The binder covered a largely helical surface on a DUF6415 family natural product biosynthesis protein from Streptomyces. A leucine-rich patch, edged with charged residues, lay beside a stretch bearing two tyrosines.

Target sequence: MVAVTVDVAAQLLSRRSVNDEGTLGTLLFSLRRSLAREAIDEELYDDLNAVLDEYARPTPREVRQIAERFRKVTTKLLEVVPYLVMPYPLNEVRHLIDLGTEWPPAEQAPAHLVRFAMAILGVLDLMGDDAS

The starting design, a three-helix minibinder of 93 residues: MDEDSEEILASLWRLGRRLFDKYAEARAEKPDASLAEYVEGFSEAILIYKAALRLIDAFGDPELDDFREEVERAMEEAEEYRRRALEELLREA

Predicted starting complex, target first:
Amino acid sequence: MVAVTVDVAAQLLSRRSVNDEGTLGTLLFSLRRSLAREAIDEELYDDLNAVLDEYARPTPREVRQIAERFRKVTTKLLEVVPYLVMPYPLNEVRHLIDLGTEWPPAEQAPAHLVRFAMAILGVLDLMGDDAS
Amino acid sequence: MDEDSEEILASLWRLGRRLFDKYAEARAEKPDASLAEYVEGFSEAILIYKAALRLIDAFGDPELDDFREEVERAMEEAEEYRRRALEELLREA
């Protein structure tokens, strides 16, 4: 992540072109992509698959562990969404916050986790074309 | 650090300051207008400051340490303005 940004900076400096709009746009696009990648770690997609895959059978302990990781990643996603998604996706953000602040009883936790995973995917979709 | 590198950093600094001032003034004049637009504007200023900080770190020039701190303080101010706008936006919903 840091190395990618440094490479872009070195490229821009060698062109002496930060003073034109095309170069600034390239720098900001690269920085936005870097921020998206920092919010999305390898474990997130593994967890989404563990919850949403057709054969998914997470144990009660796995449900709790994944829910906790989803709450942490929600914090990271919400920090970068204002940079990546325009107009600001108020409804999707509020929905994700609500799911992250719910603490369902054990019997309801697996269904809640599926809803949580779907909400995270919804936000990732909003970020994906711009983040790539 | 050579003259072209100083011009690049100066340009980013000036642009970030100008953008932040634009949205800070707009919000002072119309505090209830589009809060989402203010969140987006402050975020853009912060992004420009982050770009400047990453370039400073890439240069690795200790003569830039004081400037780096100045950019960090400006970024922290913009982050505070954004945080307040975002909290208000989320509370209204």

Nothing was measured at the bench: all structures and binding effects were computed predictions. Each mutant was made from the best design so far and compared with it, and only improvements were carried forward.

## Mutant 1: L90A

Binder Leu90, in helix 3, rested against the target's own Leu90. If it was cut back to alanine, binding was predicted to fall. No reliable bound pose emerged, but lost hydrophobic contact was a plausible cause.

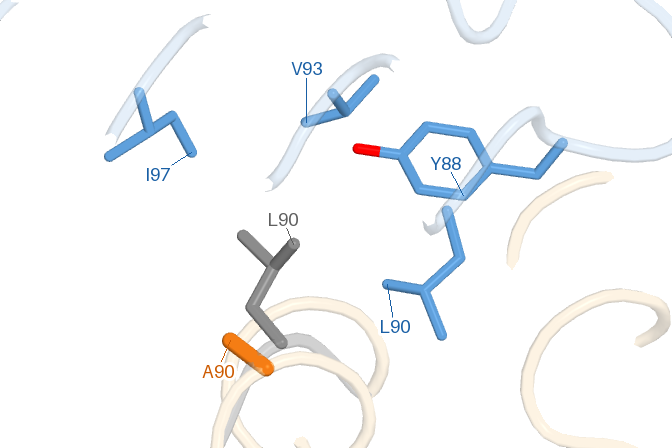
L90A, with the old side chain gray, the new one orange, and target Tyr88, Leu90, Val93 and Ile97 blue. Dashes in these pictures mark polar contacts in a single prediction; a bond that most other predictions lack is treated as absent in the text.

## Mutant 2: L89M

Binder Leu89, also in helix 3, touched target Tyr88 and Leu90. In silico, L89M left affinity about the same. Methionine kept both contacts, apparently an adequate substitute of similar size.

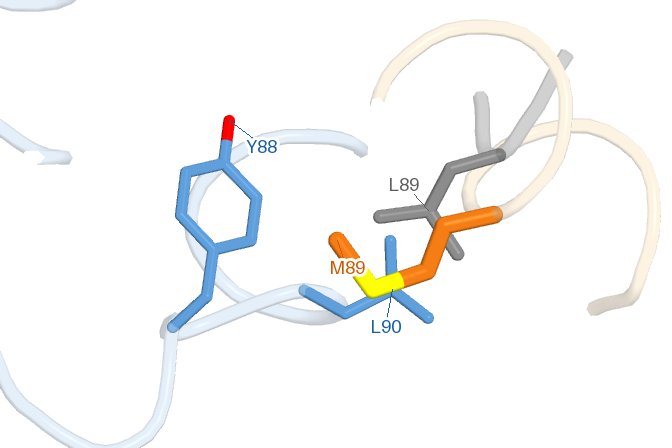
L89M beside target Tyr88 and Leu90.

## Mutant 3: L47Y, L89W

Binder Leu47, in helix 2, met target Leu28, Leu31 and Arg32, while binder Leu89 met target Tyr88 and Leu90. Once both became aromatic, binding was expected to drop far below the best design so far. The complex could not be modelled confidently. Crowding was plausible, though neither mutation could be blamed alone.

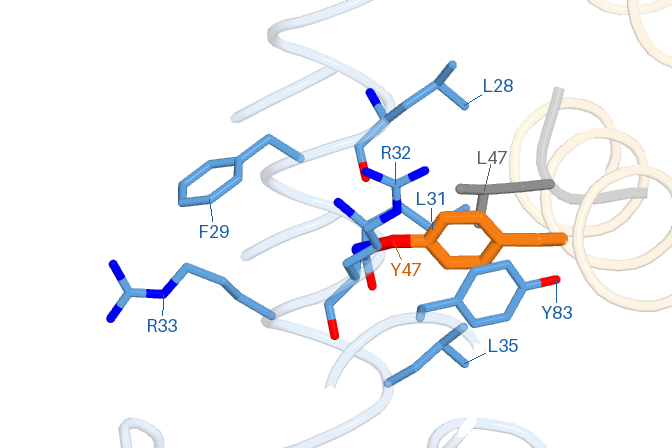
L47Y among target Leu28, Leu31, Arg32 and Tyr83.

## Mutant 4: L55M

Binder Leu55, in helix 2, lay against target Ala9. With L55M, predicted binding went down. The mutant's placement was uncertain; perhaps flexible methionine fitted less snugly than branched leucine.

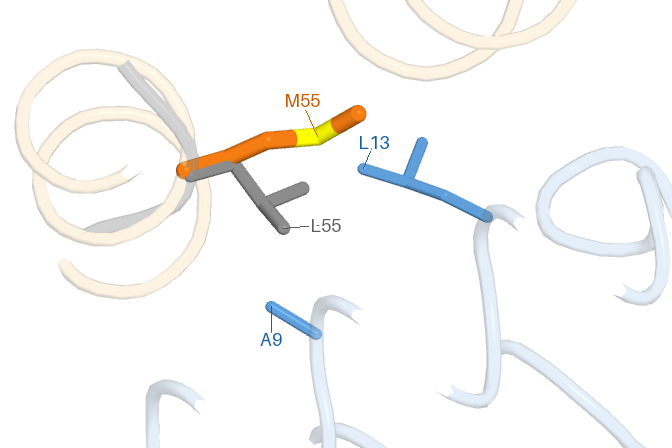
L55M laid onto the earlier pose, near target Ala9 and Leu13.

## Mutant 5: R82A

Binder Arg82, in helix 3, leaned on target Tyr83 and hydrogen-bonded to it. Modelled engagement by the R82A mutant persisted essentially unchanged. Alanine made no lasting contact, suggesting that the arginine's interactions brought little net benefit.

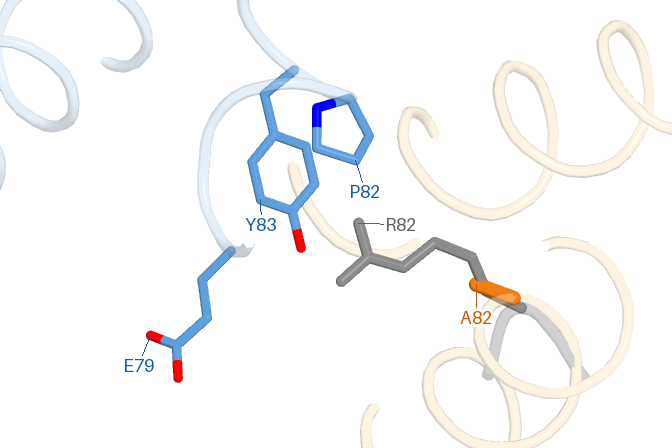
R82A near target Glu79, Pro82 and Tyr83.

## Mutant 6: I46L, L47V, F59V

In binder helix 2, Ile46 touched target Tyr83, Leu47 touched target Leu28, Leu31 and Arg32, and Phe59 had no regular target partner. Together, the mutations were computed to be unfavorable. No dependable pose resulted. The smaller valines may have left gaps at the interface or within the binder, but the effects could not be separated.

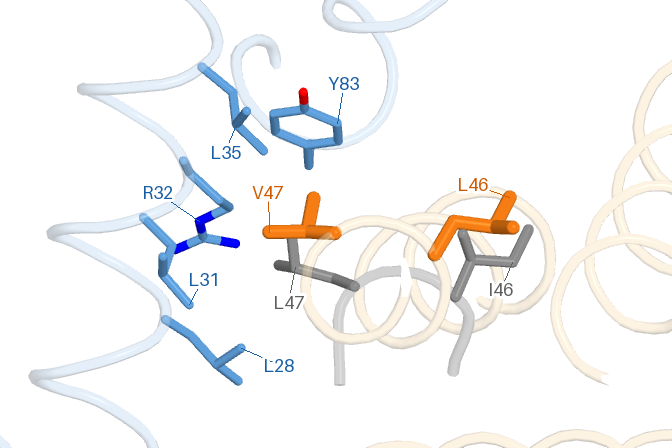
L47V and I46L facing target Leu28, Leu31, Arg32 and Tyr83.

## Mutant 7: L86N

Binder Leu86, in helix 3, sat against target Tyr88. If asparagine replaced it, binding was predicted to stay flat. The new amide hydrogen-bonded to that tyrosine, and binder Val39 gained contact with it, possibly offsetting the lost packing.

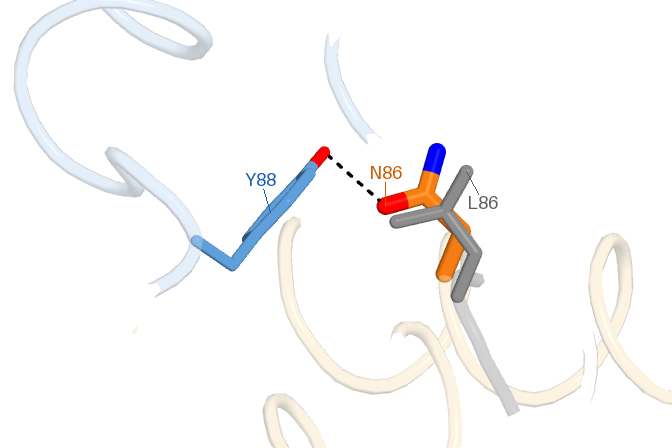
L86N beside target Tyr88.

## Mutant 8: E40L

Binder Glu40, in helix 2, touched target Met86 and hydrogen-bonded to the backbone of target Tyr88. In silico, E40L lowered affinity. The pose was unreliable, but a leucine side chain cannot make that hydrogen bond, a likely reason for the loss.

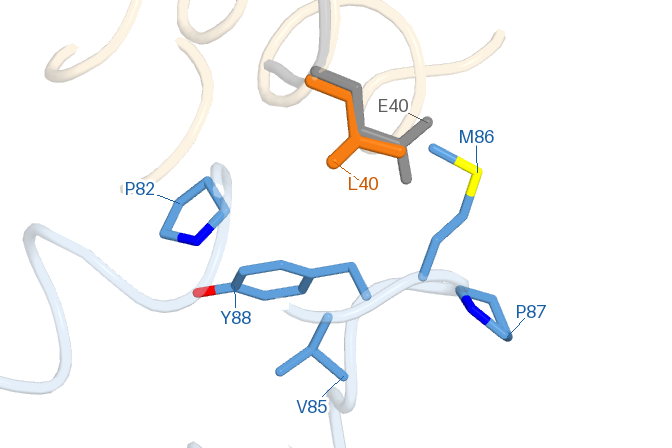
E40L near target Met86, Pro87 and Tyr88.

## Mutant 9: D4N

Binder Asp4, in helix 1, formed a salt bridge with target Arg16. Once D4N removed the charge, binding was expected to stay level with the best design so far. Asparagine only grazed target Val18, so the bridge seemed dispensable.

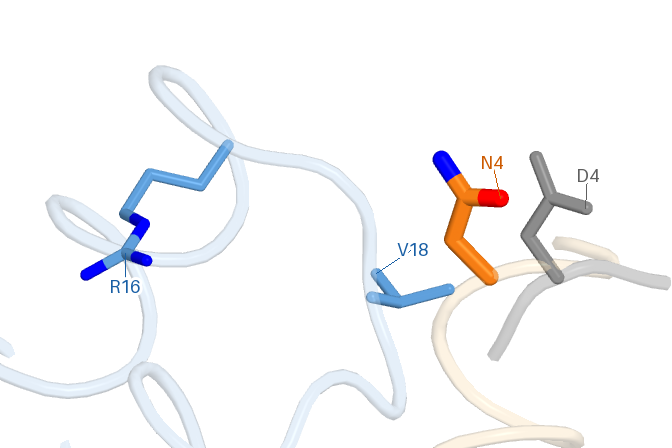
D4N near target Arg16 and Val18.

## Mutant 10: A51L

Binder Ala51, in helix 2, touched target Leu31. With A51L, predicted binding went up, and the mutation was kept. Leucine reached target Leu27 instead, while binder Leu15 lost contact with target Leu24. The larger side chain probably filled the leucine-rich patch better.

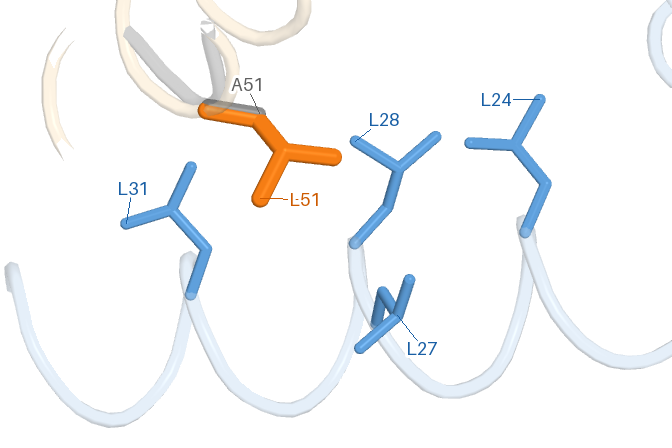
A51L, with the old binder laid onto the new pose, near target Leu24, Leu27, Leu28 and Leu31.

## Mutant 11: E40K, L90N, A93R

Binder Glu40 still engaged target Met86 and Tyr88. Binder Leu90 touched target Leu90 and made a backbone hydrogen bond to target Arg94, which the binder's terminal Ala93 brushed. Modelled engagement by this mutant waned sharply, leaving no trustworthy pose. A lost hydrogen bond, reduced hydrophobic contact and repulsion from target Arg94 could each have contributed.

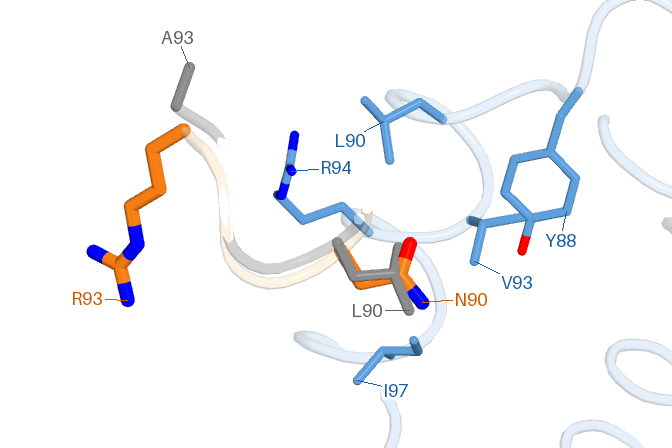
L90N and A93R laid onto the earlier pose, near target Leu90, Val93 and Arg94.

## Mutant 12: S5Q, I8F

Neither Ser5 nor Ile8, in binder helix 1, consistently touched the target at this stage. The pair of mutations was computed to be favorable, and both were kept. Binder Phe8 met target Leu27, while Gln5 remained unengaged. Binder Lys50 and Leu51 also gained target Tyr83 and Leu28, respectively. The ring probably extended hydrophobic coverage, though it was never tested alone.

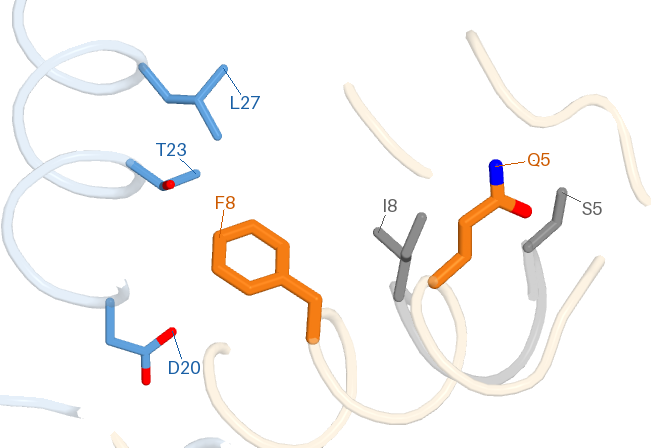
I8F and S5Q with target Asp20, Thr23 and Leu27.

## Mutant 13: L47W

Binder Leu47 now lay among target Leu28, Leu31, Arg32 and Tyr83. If tryptophan took its place, binding was predicted to fall steeply. No convincing pose was found; the indole was probably too bulky for the site.

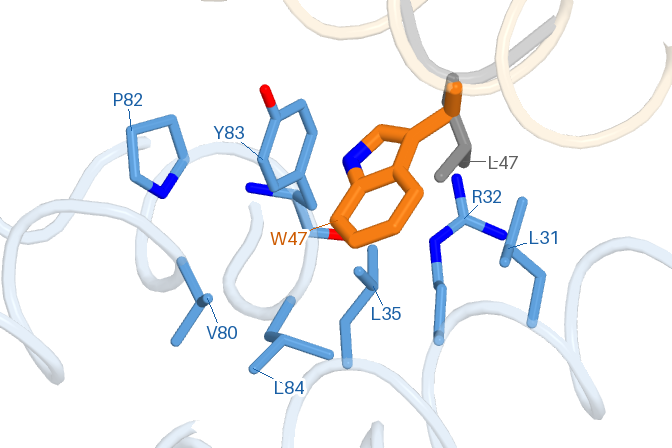
L47W laid onto the earlier pose, among target Leu31, Arg32, Leu35 and Tyr83.

## Mutant 14: V39F

Binder Val39, in helix 2, only skimmed target Pro82 and Tyr88. In silico, V39F raised affinity, and it was carried forward. Phenylalanine settled against both residues, whose rings suit an aromatic partner. That apparently outweighed the packing lost between binder Glu40, Ser43 and Arg82 and target Met86, Pro82 and Tyr83, respectively.

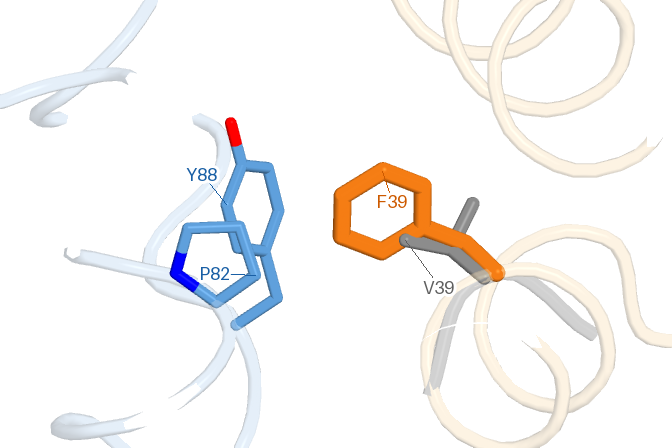
V39F, with the old binder laid onto the new pose, beside target Pro82 and Tyr88.

## Mutant 15: D4E, A36Q, L86F

Binder Asp4 now touched target Val18, binder Ala36 in helix 2 had no steady partner, and binder Leu86 touched target Tyr88. Once all three were changed, binding was expected to exceed that of the best design so far, and all were kept.

Binder Gln36 lay against target Tyr88 and hydrogen-bonded to its backbone, while binder Phe86 spanned target Tyr88, Val93 and Ile97. Binder Glu4 merely brushed target Arg16 and Val18, and binder Glu40 regained target Met86. Fuller enclosure of the tyrosine probably helped, but no mutation could be credited individually.

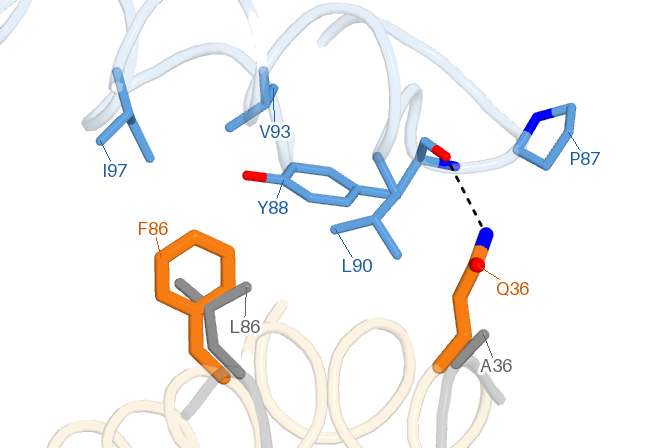
L86F and A36Q around target Tyr88, Val93 and Ile97.

## Mutant 16: E7Y, F39I

Binder Glu7, in helix 1, had no lasting target contact, whereas binder Phe39 covered target Pro82 and Tyr88. With E7Y and F39I, predicted binding went down. The new tyrosine found no partner, and isoleucine retained only target Tyr88. Losing the proline contact was the likelier cause, although the pairing left this unproven.

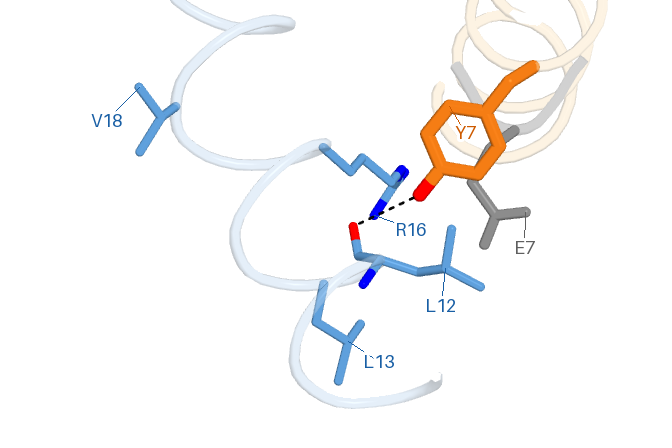
E7Y with target Leu13, Arg16 and Val18.

## Mutant 17: L47W

In the updated binder, Leu47 still touched target Leu28, Leu31, Arg32 and Tyr83. Modelled engagement by the L47W mutant weakened greatly. Tryptophan traded target Leu28 for Leu35, and binder Leu51 shifted from target Leu27 to Leu31. Binder Ile46 and Arg54 lost their packing against target Tyr83 and Leu31, respectively. The large ring seemed to disturb its neighbors.

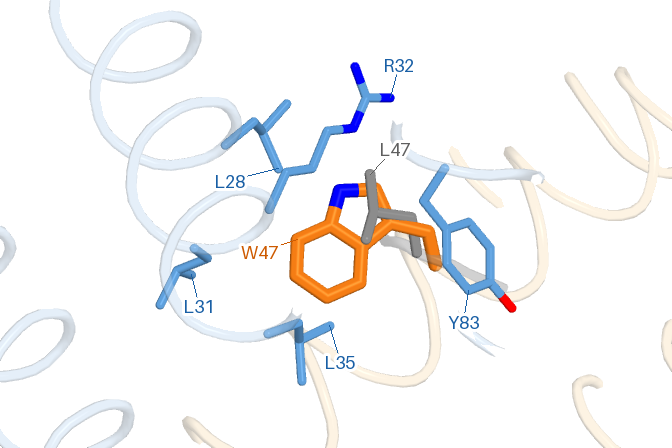
L47W among target Leu28, Leu31, Arg32, Leu35 and Tyr83.

## Mutant 18: E7V

Binder Glu7 still had no regular partner on the target. E7V was computed to be neutral for binding. Valine just reached target Val18, probably too lightly to matter.

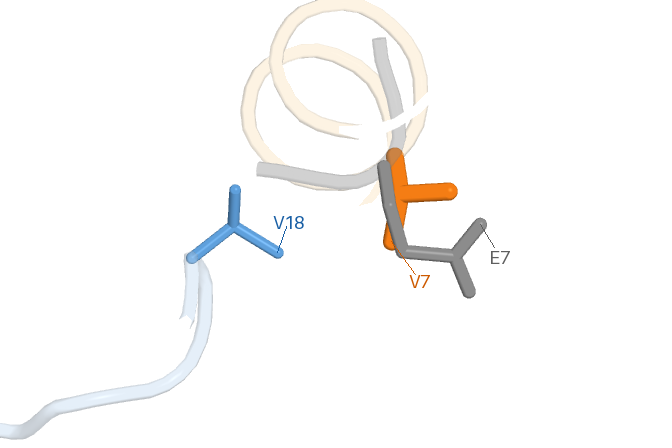
E7V near target Val18.

## The resulting design

Mutant 15 was the best overall, carrying D4E, S5Q, I8F, A36Q, V39F, A51L and L86F. It was predicted to bind far better than the starting design, and its interface was modelled with confidence.

Final sequence: MDEEQEEFLASLWRLGRRLFDKYAEARAEKPDASLQEYFEGFSEAILIYKLALRLIDAFGDPELDDFREEVERAMEEAEEYRRRAFEELLREA

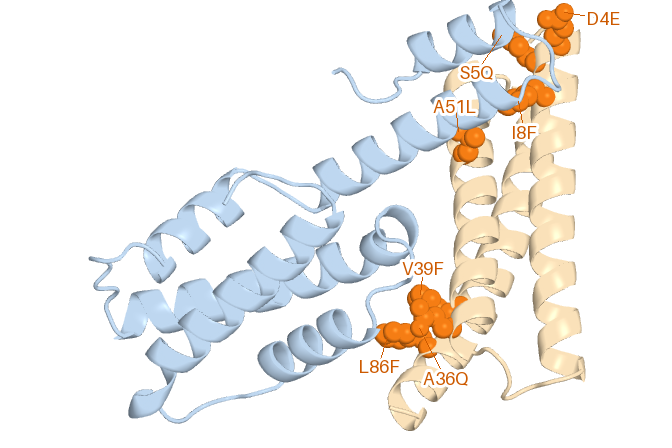
The final complex, with the target pale blue, the binder pale orange and the mutated side chains as orange spheres.

The predictions favored hydrophobic coverage of two neighboring target regions. On the leucine-rich patch, binder Leu47 and Leu51 together covered target Leu27, Leu28 and Leu31, while binder Phe8 ended up spanning target Leu13, Val18 and Leu27. Around target Tyr88, they favored phenylalanine at binder position 39 and, as part of a combined change, at 86, with binder Gln36 and Glu40 hydrogen-bonding to the target backbone. Only A51L and V39F improved predicted binding in isolation, and both enlarged a small hydrophobic residue already near the target. Binder Arg54 kept its polar links to target Ser34 and Glu38, but was never varied.

The predictions argued most strongly against extra bulk at binder position 47, where every mutant lacking leucine fared worse. They also favored keeping binder Glu40, Leu55 and Leu90 over the replacements tried. By contrast, the single mutations at binder positions 4, 7, 82 and 89 changed little, even where they removed a salt bridge or a hydrogen bond.